# Designing a nanobody against ribonuclease P protein

The target is the ribonuclease P protein component from Verrucomicrobiota.

Target sequence: MSQNFKRSVRLLKKVEFQEVKKSSNKTRSLYFWGQARVLPSTCLPKLGIITTRRLGPAHERNRARRLVRELFRKNILKIQNGTSLIILPRKNILDSTYKTLEAEFIAFLGKLQTLK

Starting nanobody, numbered sequentially along the chain: QVQLQESGGGTVQPGGSLKLSCSAAPEIRSFIKEMGWFRQAPGQEREFVAGIEKSSGTTYYADSVKGRFTISRDNAMNAVYLQMNSVKAEDTAVYYCAALLSREGADVEIITLYWGQGTQVTVSS

Predicted starting complex, target first:
Amino acid sequence: MSQNFKRSVRLLKKVEFQEVKKSSNKTRSLYFWGQARVLPSTCLPKLGIITTRRLGPAHERNRARRLVRELFRKNILKIQNGTSLIILPRKNILDSTYKTLEAEFIAFLGKLQTLK
Amino acid sequence: QVQLQESGGGTVQPGGSLKLSCSAAPEIRSFIKEMGWFRQAPGQEREFVAGIEKSSGTTYYADSVKGRFTISRDNAMNAVYLQMNSVKAEDTAVYYCAALLSREGADVEIITLYWGQGTQVTVSS
């Protein structure tokens, strides 16, 4: 595996992840806590998903991550380029339908001012 | 460095068929969770066409291509293919291979989407 690619992914992760965590642009809802940073850029949106042990056992954390990945993938083109996003799914995500979660995800992105 | 390389683009008559290929560079293969295709016609925003998950093999299609396009992969998810059948004029676009990469830890997952350089598909009567 190319060391330059691994280094580039790590550097982007460290810099943007740290800067997003410092951002005051944050919100929470029933299903998500998150924060975002939007830069003037043509780069596609990036996502960090954080699942803590408070959410539940490993299989529930994995399910929560898969749900957020799917929400992001299906809606990535609605998100402003240059957006870096951190999302912590809350436990309620596991008890809802995908249709409800997608509507709430779009509303959540709107509150973070990340929609195109 | 090119991380995703498309091939197979070209000109095709309406109703015809074309197969697109995309190979992932070895250095990103272990991080890939999904691969797929997006397209962009002149003056339009890029849109999703088709995707396939690495672990389950589950496929997804935009409504505009269901029944006409088929996405597939090799066994190791090193390459993805788009079989385009019954093509229409509205399928004319630059087609971009995309890979959704994930780096996972116990509590943290970082998701990144990478694009290829694109390959032109032109449907001409």

All structures and outcomes here are computed predictions, and none has been confirmed by experiment.

## 1. S30G and E109R

The starting nanobody has no reliable pose, so neither Ser30 in CDR1 nor Glu109 in CDR3 has known partners. What happens with glycine and arginine in their places?

Prediction: The pair is disfavored by the calculation. The pose remains uncertain, leaving no contacts to explain why, and the starting sequence stays the baseline.

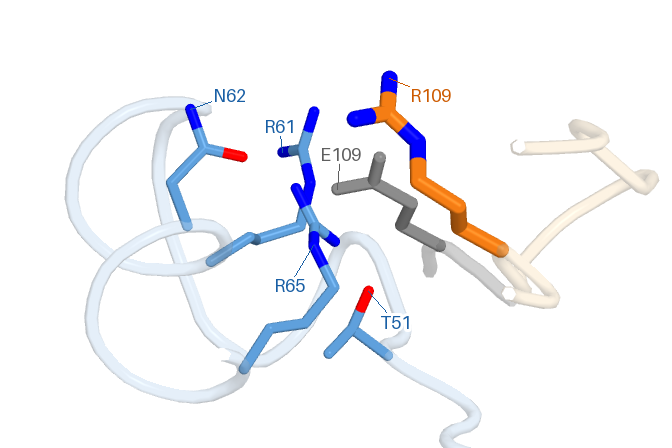
E109R near target Arg61, Asn62 and Arg65, with the old binder overlaid on the new pose (old side chain gray, new orange, target blue). Each close-up shows one of several predicted models, with close polar atoms joined by dashes; a bond that most other predictions lack is treated as absent in the text.

## 2. I111V

Ile111 in CDR3 likewise has no established contacts. Does removing one carbon matter?

Prediction: The swap is predicted to strengthen binding and becomes the baseline. A credible pose appears, with Val111 hydrogen-bonding backbone to backbone with target Leu47 and nestling against Leu47, Ile49, Arg69 and Phe72. Valine probably fits this site while letting CDR3 pair with the target's strand.

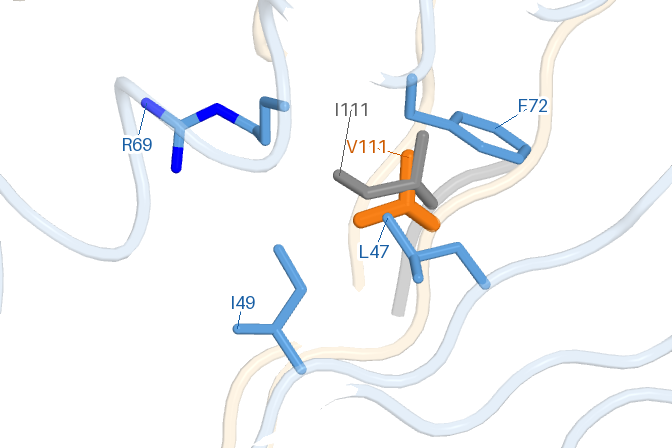
I111V with target Leu47, Ile49, Arg69 and Phe72.

## 3. I110V

Next door, Ile110 rests against target Lys13 and Phe17. What does the same trim do here?

Prediction: Predicted binding is unchanged, and the baseline stays. Val110 keeps Lys13 but loses Phe17, while binder Phe31 and Leu101 reach target Phe5, perhaps compensating.

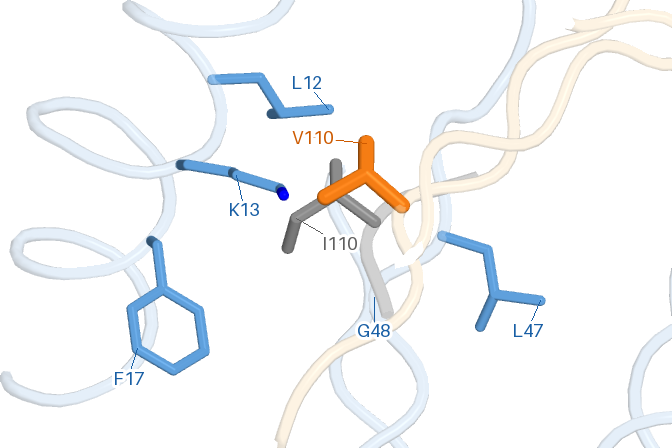
I110V with target Leu12, Lys13 and Phe17.

## 4. E53R and S56G

In CDR2, Glu53 forms a salt bridge with target Arg66, while Ser56 has no lasting partner. How does a charge reversal fare alongside a glycine?

Prediction: The calculation has no real preference, so neither swap is kept. Arg53 lies against Arg66 despite their like charges, and Gly56 finds no partner. The salt bridge seems to contribute little.

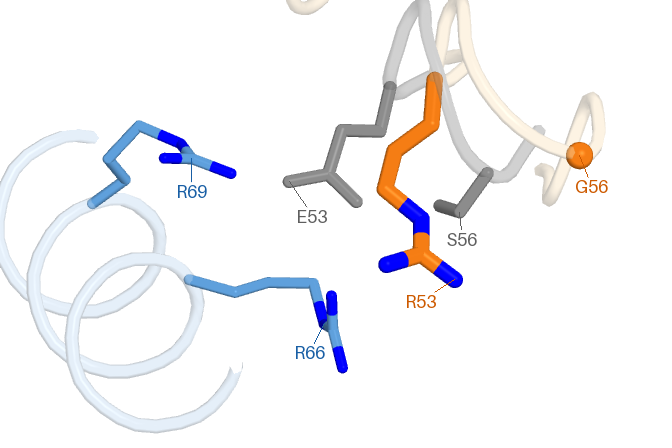
E53R and S56G with target Arg66 and Arg69.

## 5. K33N and E104R

Lys33 in CDR1 leans on target Arg69, and Glu104 in CDR3 just grazes target Arg65. What follows from removing one positive charge and introducing another?

Prediction: This design is a better predicted binder, and both swaps enter the baseline. Asn33 hydrogen-bonds to Arg69, plausibly relieving repulsion. Arg104 sits near the like-charged Arg65, which suggests no benefit, but the swaps cannot be judged separately.

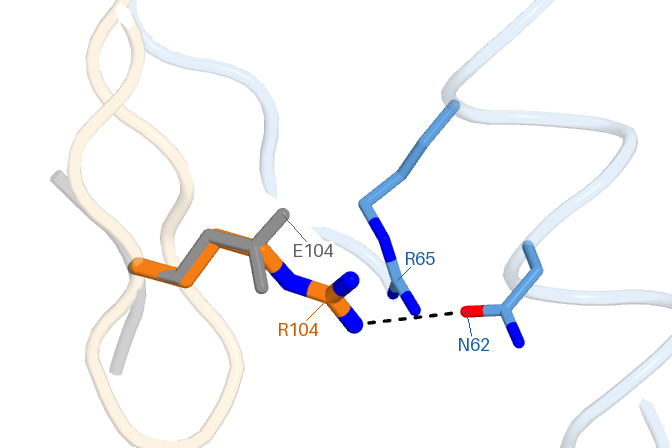
E104R with target Asn62 and Arg65.

## 6. R103I

Arg103 in CDR3 lies near the positive charge of target Lys13. How does a hydrophobic side chain compare?

Prediction: Predicted binding is improved, and Ile103 is carried forward. It meets target Val9, and binder Phe31 gains contact with target Phe5. The likely benefit is trading repulsion for nonpolar contact with this helix.

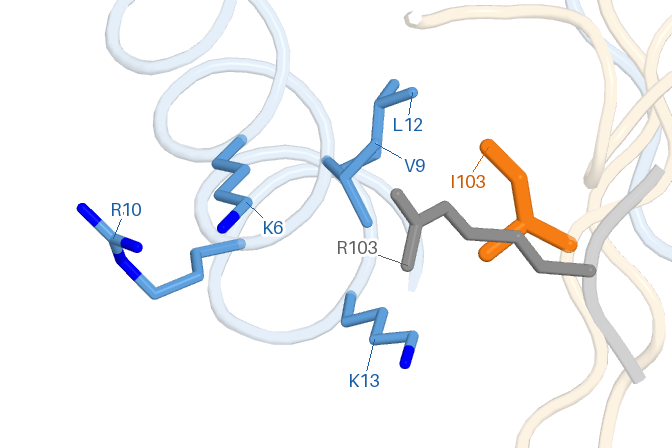
R103I with target Val9, Arg10 and Lys13.

## 7. L100F and L113F

In CDR3, Leu100 touches target Arg73, and Leu113 touches target Leu44 and Ile76. What do aromatic rings do at these positions?

Prediction: Together they are predicted to weaken binding, so both leucines stay. Phe100 reaches Arg69, Phe72 and Arg73, while Phe113 keeps Ile76 but exchanges Leu44 for Arg73. Binder Asn33 no longer rests against Arg69, hinting that the bulk displaces neighbors.

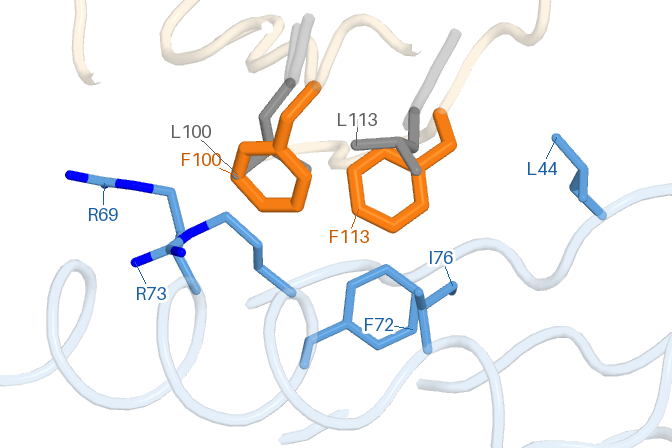
L100F and L113F with target Leu44, Arg69, Phe72, Arg73 and Ile76.

## 8. E109K

Glu109 pairs its backbone with target Ile49 and forms salt bridges with Arg65 and Arg69. How much does its charge matter?

Prediction: Lysine is strongly disfavored by the calculation and is dropped. The backbone bond survives, but the salt bridges vanish and Lys109 faces the positive Arg65. This arginine patch apparently needs an acidic partner.

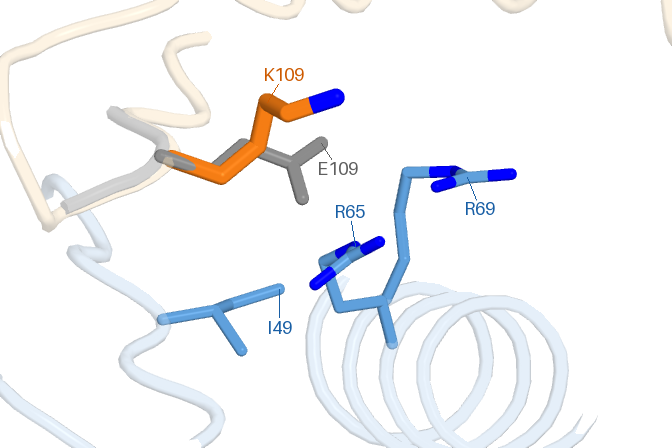
E109K with target Ile49, Arg65 and Arg69.

## 9. F31V

Phe31 in CDR1 lies against target Phe5. What happens without its ring?

Prediction: Predicted binding is about the same, and Phe31 stays. Val31 touches target Lys6 instead, and binder Tyr114 leaves Phe5. The aromatic contact appears dispensable in this baseline.

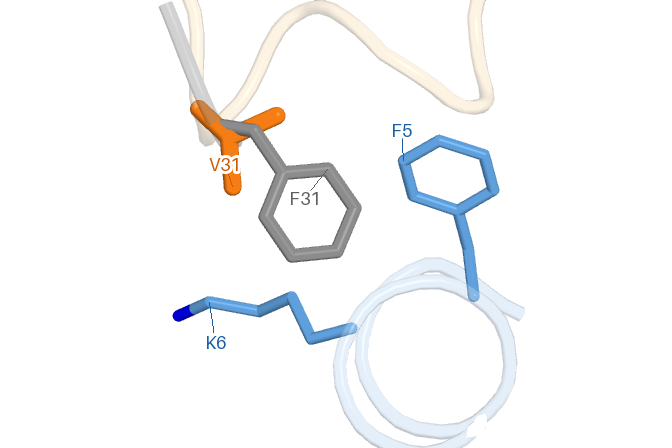
F31V with target Phe5 and Lys6.

## 10. E53D and V111G

Glu53 now sits near the like-charged target Glu70, while Val111 contacts target Leu47, Ile49, Arg69 and Phe72. What comes of shrinking both?

Prediction: This is a far poorer predicted binder, with no dependable pose, and it is set aside. Glycine probably empties the hydrophobic site and loosens the strand pairing, although Asp53 may contribute.

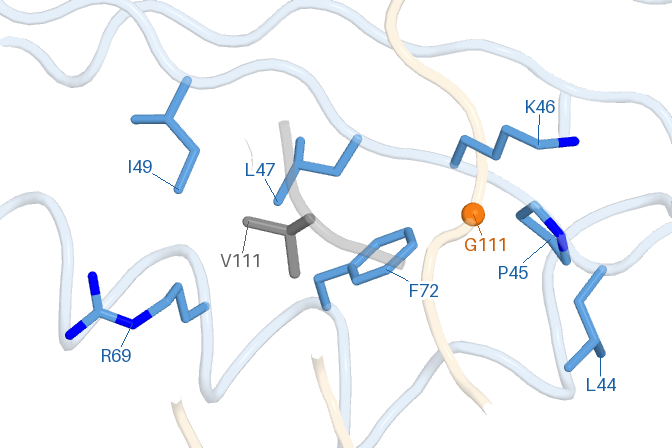
V111G overlaid on the earlier design's pose, with target Leu47, Ile49, Arg69 and Phe72.

## 11. I110V and T112E

In CDR3, Ile110 now touches target Leu12, Lys13 and Phe17, and Thr112 touches target Lys46. How does valine fare with a new acid nearby?

Prediction: The calculation favors the pair, which joins the baseline. Glu112 forms salt bridges with Lys13 and Lys46, despite nearby target Glu16, and Val110 retains Lys13 and Phe17. Binder Ile103 also gains target Arg10 and Lys13. Since I110V was neutral earlier, the bridges are the likelier cause, though T112E is not tested alone.

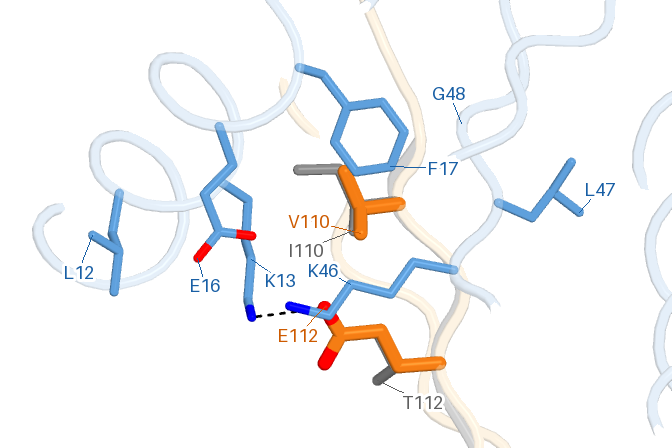
I110V and T112E with target Lys13, Glu16, Phe17 and Lys46.

## 12. L100Q

Leu100 still rests against target Arg73. What does a polar side chain of similar size do?

Prediction: Predicted binding is sharply reduced, so Leu100 remains. Gln100 only brushes Arg69 and Arg73, and binder Asn33 loses its hydrogen bond to Arg69. Leucine may cover the nonpolar stem of Arg73 while steadying that neighboring bond.

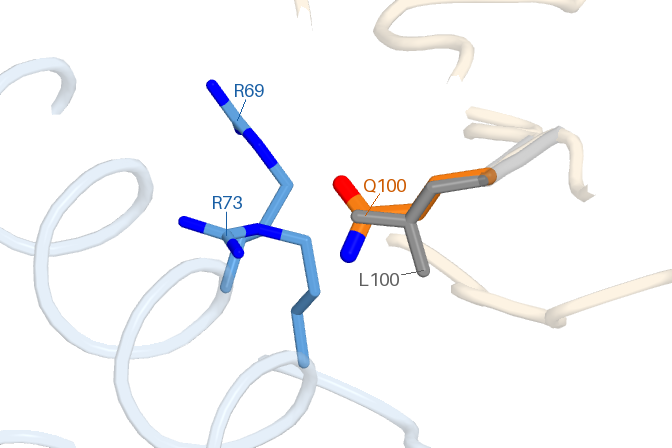
L100Q with target Arg69 and Arg73.

## 13. F31Y and G105S

Phe31 now contacts target Lys6 and Val9, while Gly105 in CDR3 skims target Arg10. What if each position gains a hydroxyl group?

Prediction: The design is a poorer predicted binder and is not kept. Tyr31 touches Phe5 and Lys6 but leaves Val9, Ser105 has no stable partner, and binder Leu100 loses target Arg73. Either swap could be disturbing the fit.

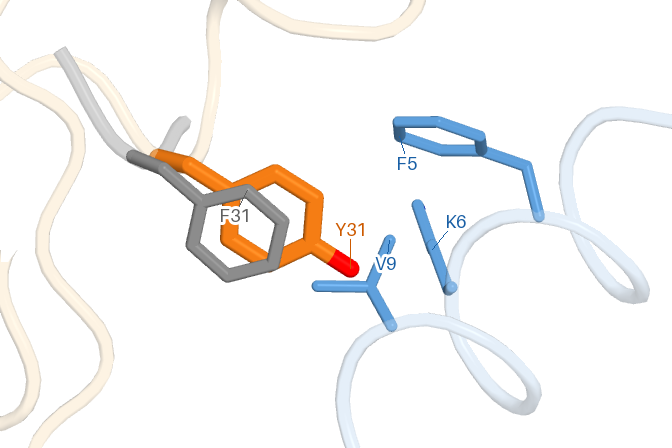
F31Y with target Phe5, Lys6 and Val9.

## 14. F31R and V110T

Phe31 lies against target Lys6 and Val9, and Val110 against target Lys13 and Phe17. How do polar replacements compare?

Prediction: They are predicted to weaken binding greatly, and the baseline holds. Arg31 finds no lasting contact, and Thr110 merely grazes target Leu47 and Gly48. The pose shifts, taking binder Ile103 off Val9 and Arg10. Both swaps remove nonpolar surface, which may release this side of the interface.

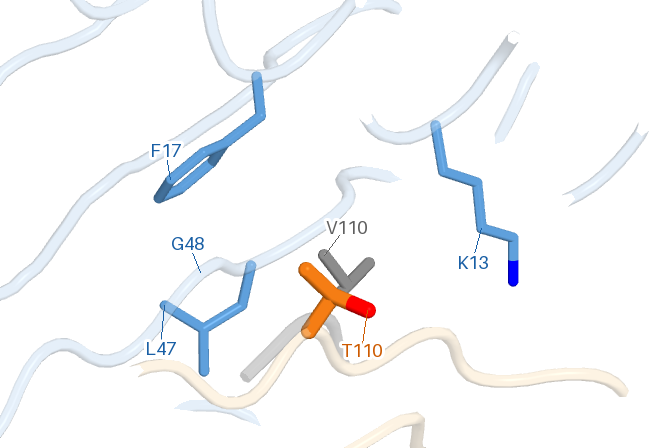
V110T with target Lys13, Phe17, Leu47 and Gly48.

## 15. F31Y and L100Q

Phe31 touches target Lys6 and Val9, and Leu100 touches target Arg73. What happens when tyrosine and glutamine arrive together?

Prediction: The calculation strongly disfavors the combination, and neither swap is retained. Tyr31 keeps only Lys6. Gln100 hydrogen-bonds to the backbone of target Arg69, but binder Asn33 loses that residue. L100Q alone was similarly costly and could account for the result.

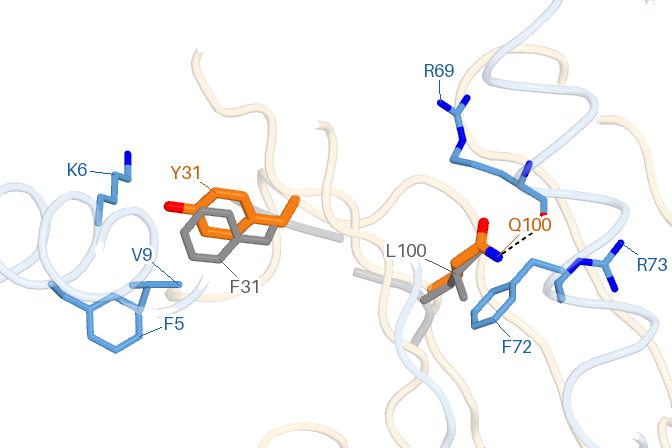
F31Y and L100Q with target Lys6, Val9, Arg69 and Arg73.

## 16. L100Q and L113M

Leu100 meets target Arg73, while Leu113 spans target Leu44 and Ile76. Does a flexible methionine at 113 change how glutamine fares?

Prediction: Predicted binding is again much reduced, and both leucines remain. Gln100 bonds to the Arg69 backbone, the Asn33 hydrogen bond disappears, and Met113 keeps only Ile76. Glutamine is probably the main cost, leaving methionine's own effect unclear.

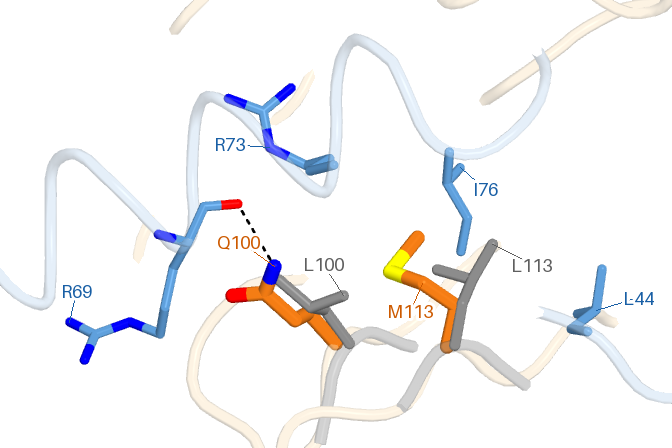
L100Q and L113M with target Leu44, Arg69, Arg73 and Ile76.

## 17. F31N and E53Y

Phe31 contacts target Lys6 and Val9, and Glu53 lies near target Glu70. What results from removing one ring and replacing the acid with another ring?

Prediction: The swaps are predicted to weaken binding and are discarded. Tyr53 and binder Tyr60 hydrogen-bond to target Arg73, but Asn31 has no stable contact, and framework Phe48 leaves Arg73. The lost nonpolar contacts may outweigh the new bonds.

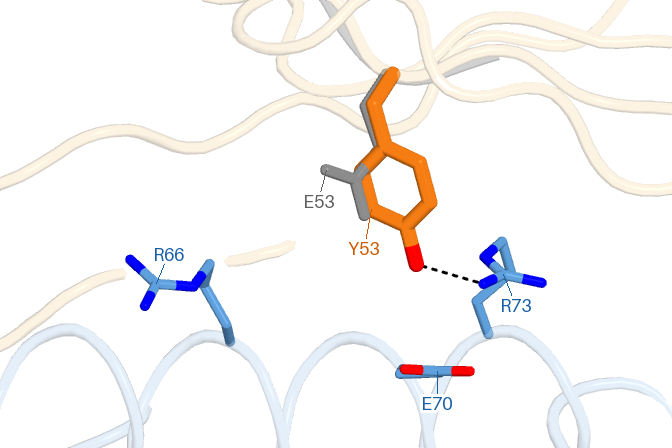
E53Y with target Arg66, Glu70 and Arg73.

## 18. F31L and N33Q

In CDR1, Phe31 touches target Lys6 and Val9, and Asn33 hydrogen-bonds to target Arg69. How do two chemically conservative swaps fare?

Prediction: The result is a poorer predicted binder, so the baseline stands. Leu31 makes no lasting contact, and the longer Gln33 only skims Arg69. Shape and reach seem to matter, though either swap could be responsible.

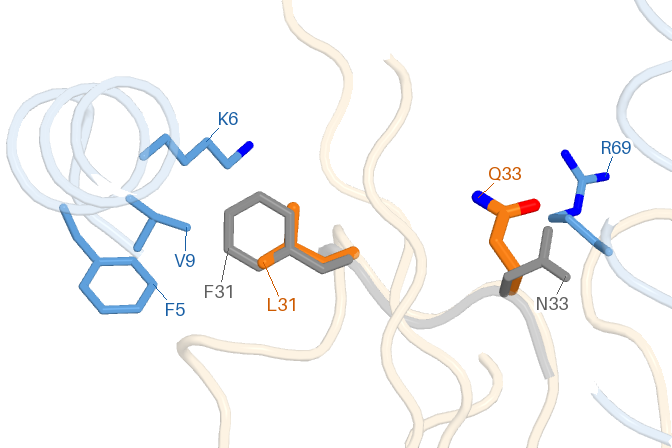
F31L and N33Q with target Phe5, Lys6, Val9 and Arg69.

## What the predictions favor

The best design is number 11, carrying K33N, R103I, E104R, I110V, I111V and T112E. It has a confidently modelled interface and is a far better predicted binder than the start.

Final sequence: QVQLQESGGGTVQPGGSLKLSCSAAPEIRSFINEMGWFRQAPGQEREFVAGIEKSSGTTYYADSVKGRFTISRDNAMNAVYLQMNSVKAEDTAVYYCAALLSIRGADVEVVELYWGQGTQVTVSS

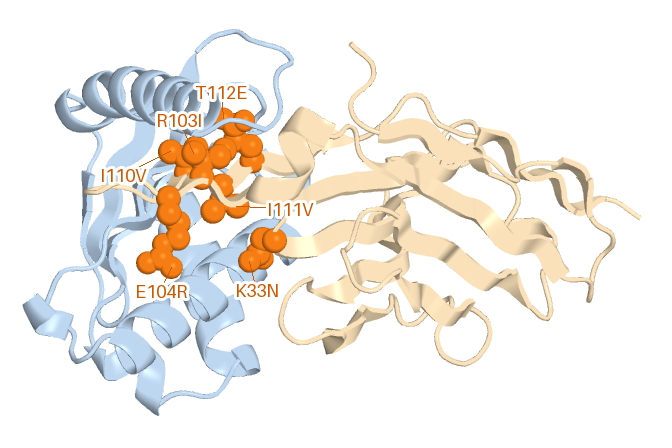
The final complex, with the target pale blue, the binder pale orange and side chains that differ from the start as orange spheres.

The predictions favor a CDR3 that pairs with the target's strand, binder positions 109 and 111 bonding to the backbones of Ile49 and Leu47. Valine suits 111 better than isoleucine. Acids at 109 and 112 match target Arg65 and Arg69, and Lys13 and Lys46, respectively.

Nonpolar binder side chains surround this core: Leu100 against Arg73, Ile103 against Val9, valine or isoleucine at 110 against Lys13 and Phe17, and Leu113 against Leu44 and Ile76. In CDR1, Asn33 hydrogen-bonds to Arg69, and Phe31 is a reasonable choice, although valine matched it in an earlier baseline.

The clearest swaps to avoid are lysine at 109 and glutamine at 100. Glycine at 111, threonine at 110 and rings at 100 and 113 are also suspect, though tested only in pairs. Charge is best judged locally: even against this basic target, the favored design keeps Arg104, which lies along Arg65 and hydrogen-bonds to Asn62.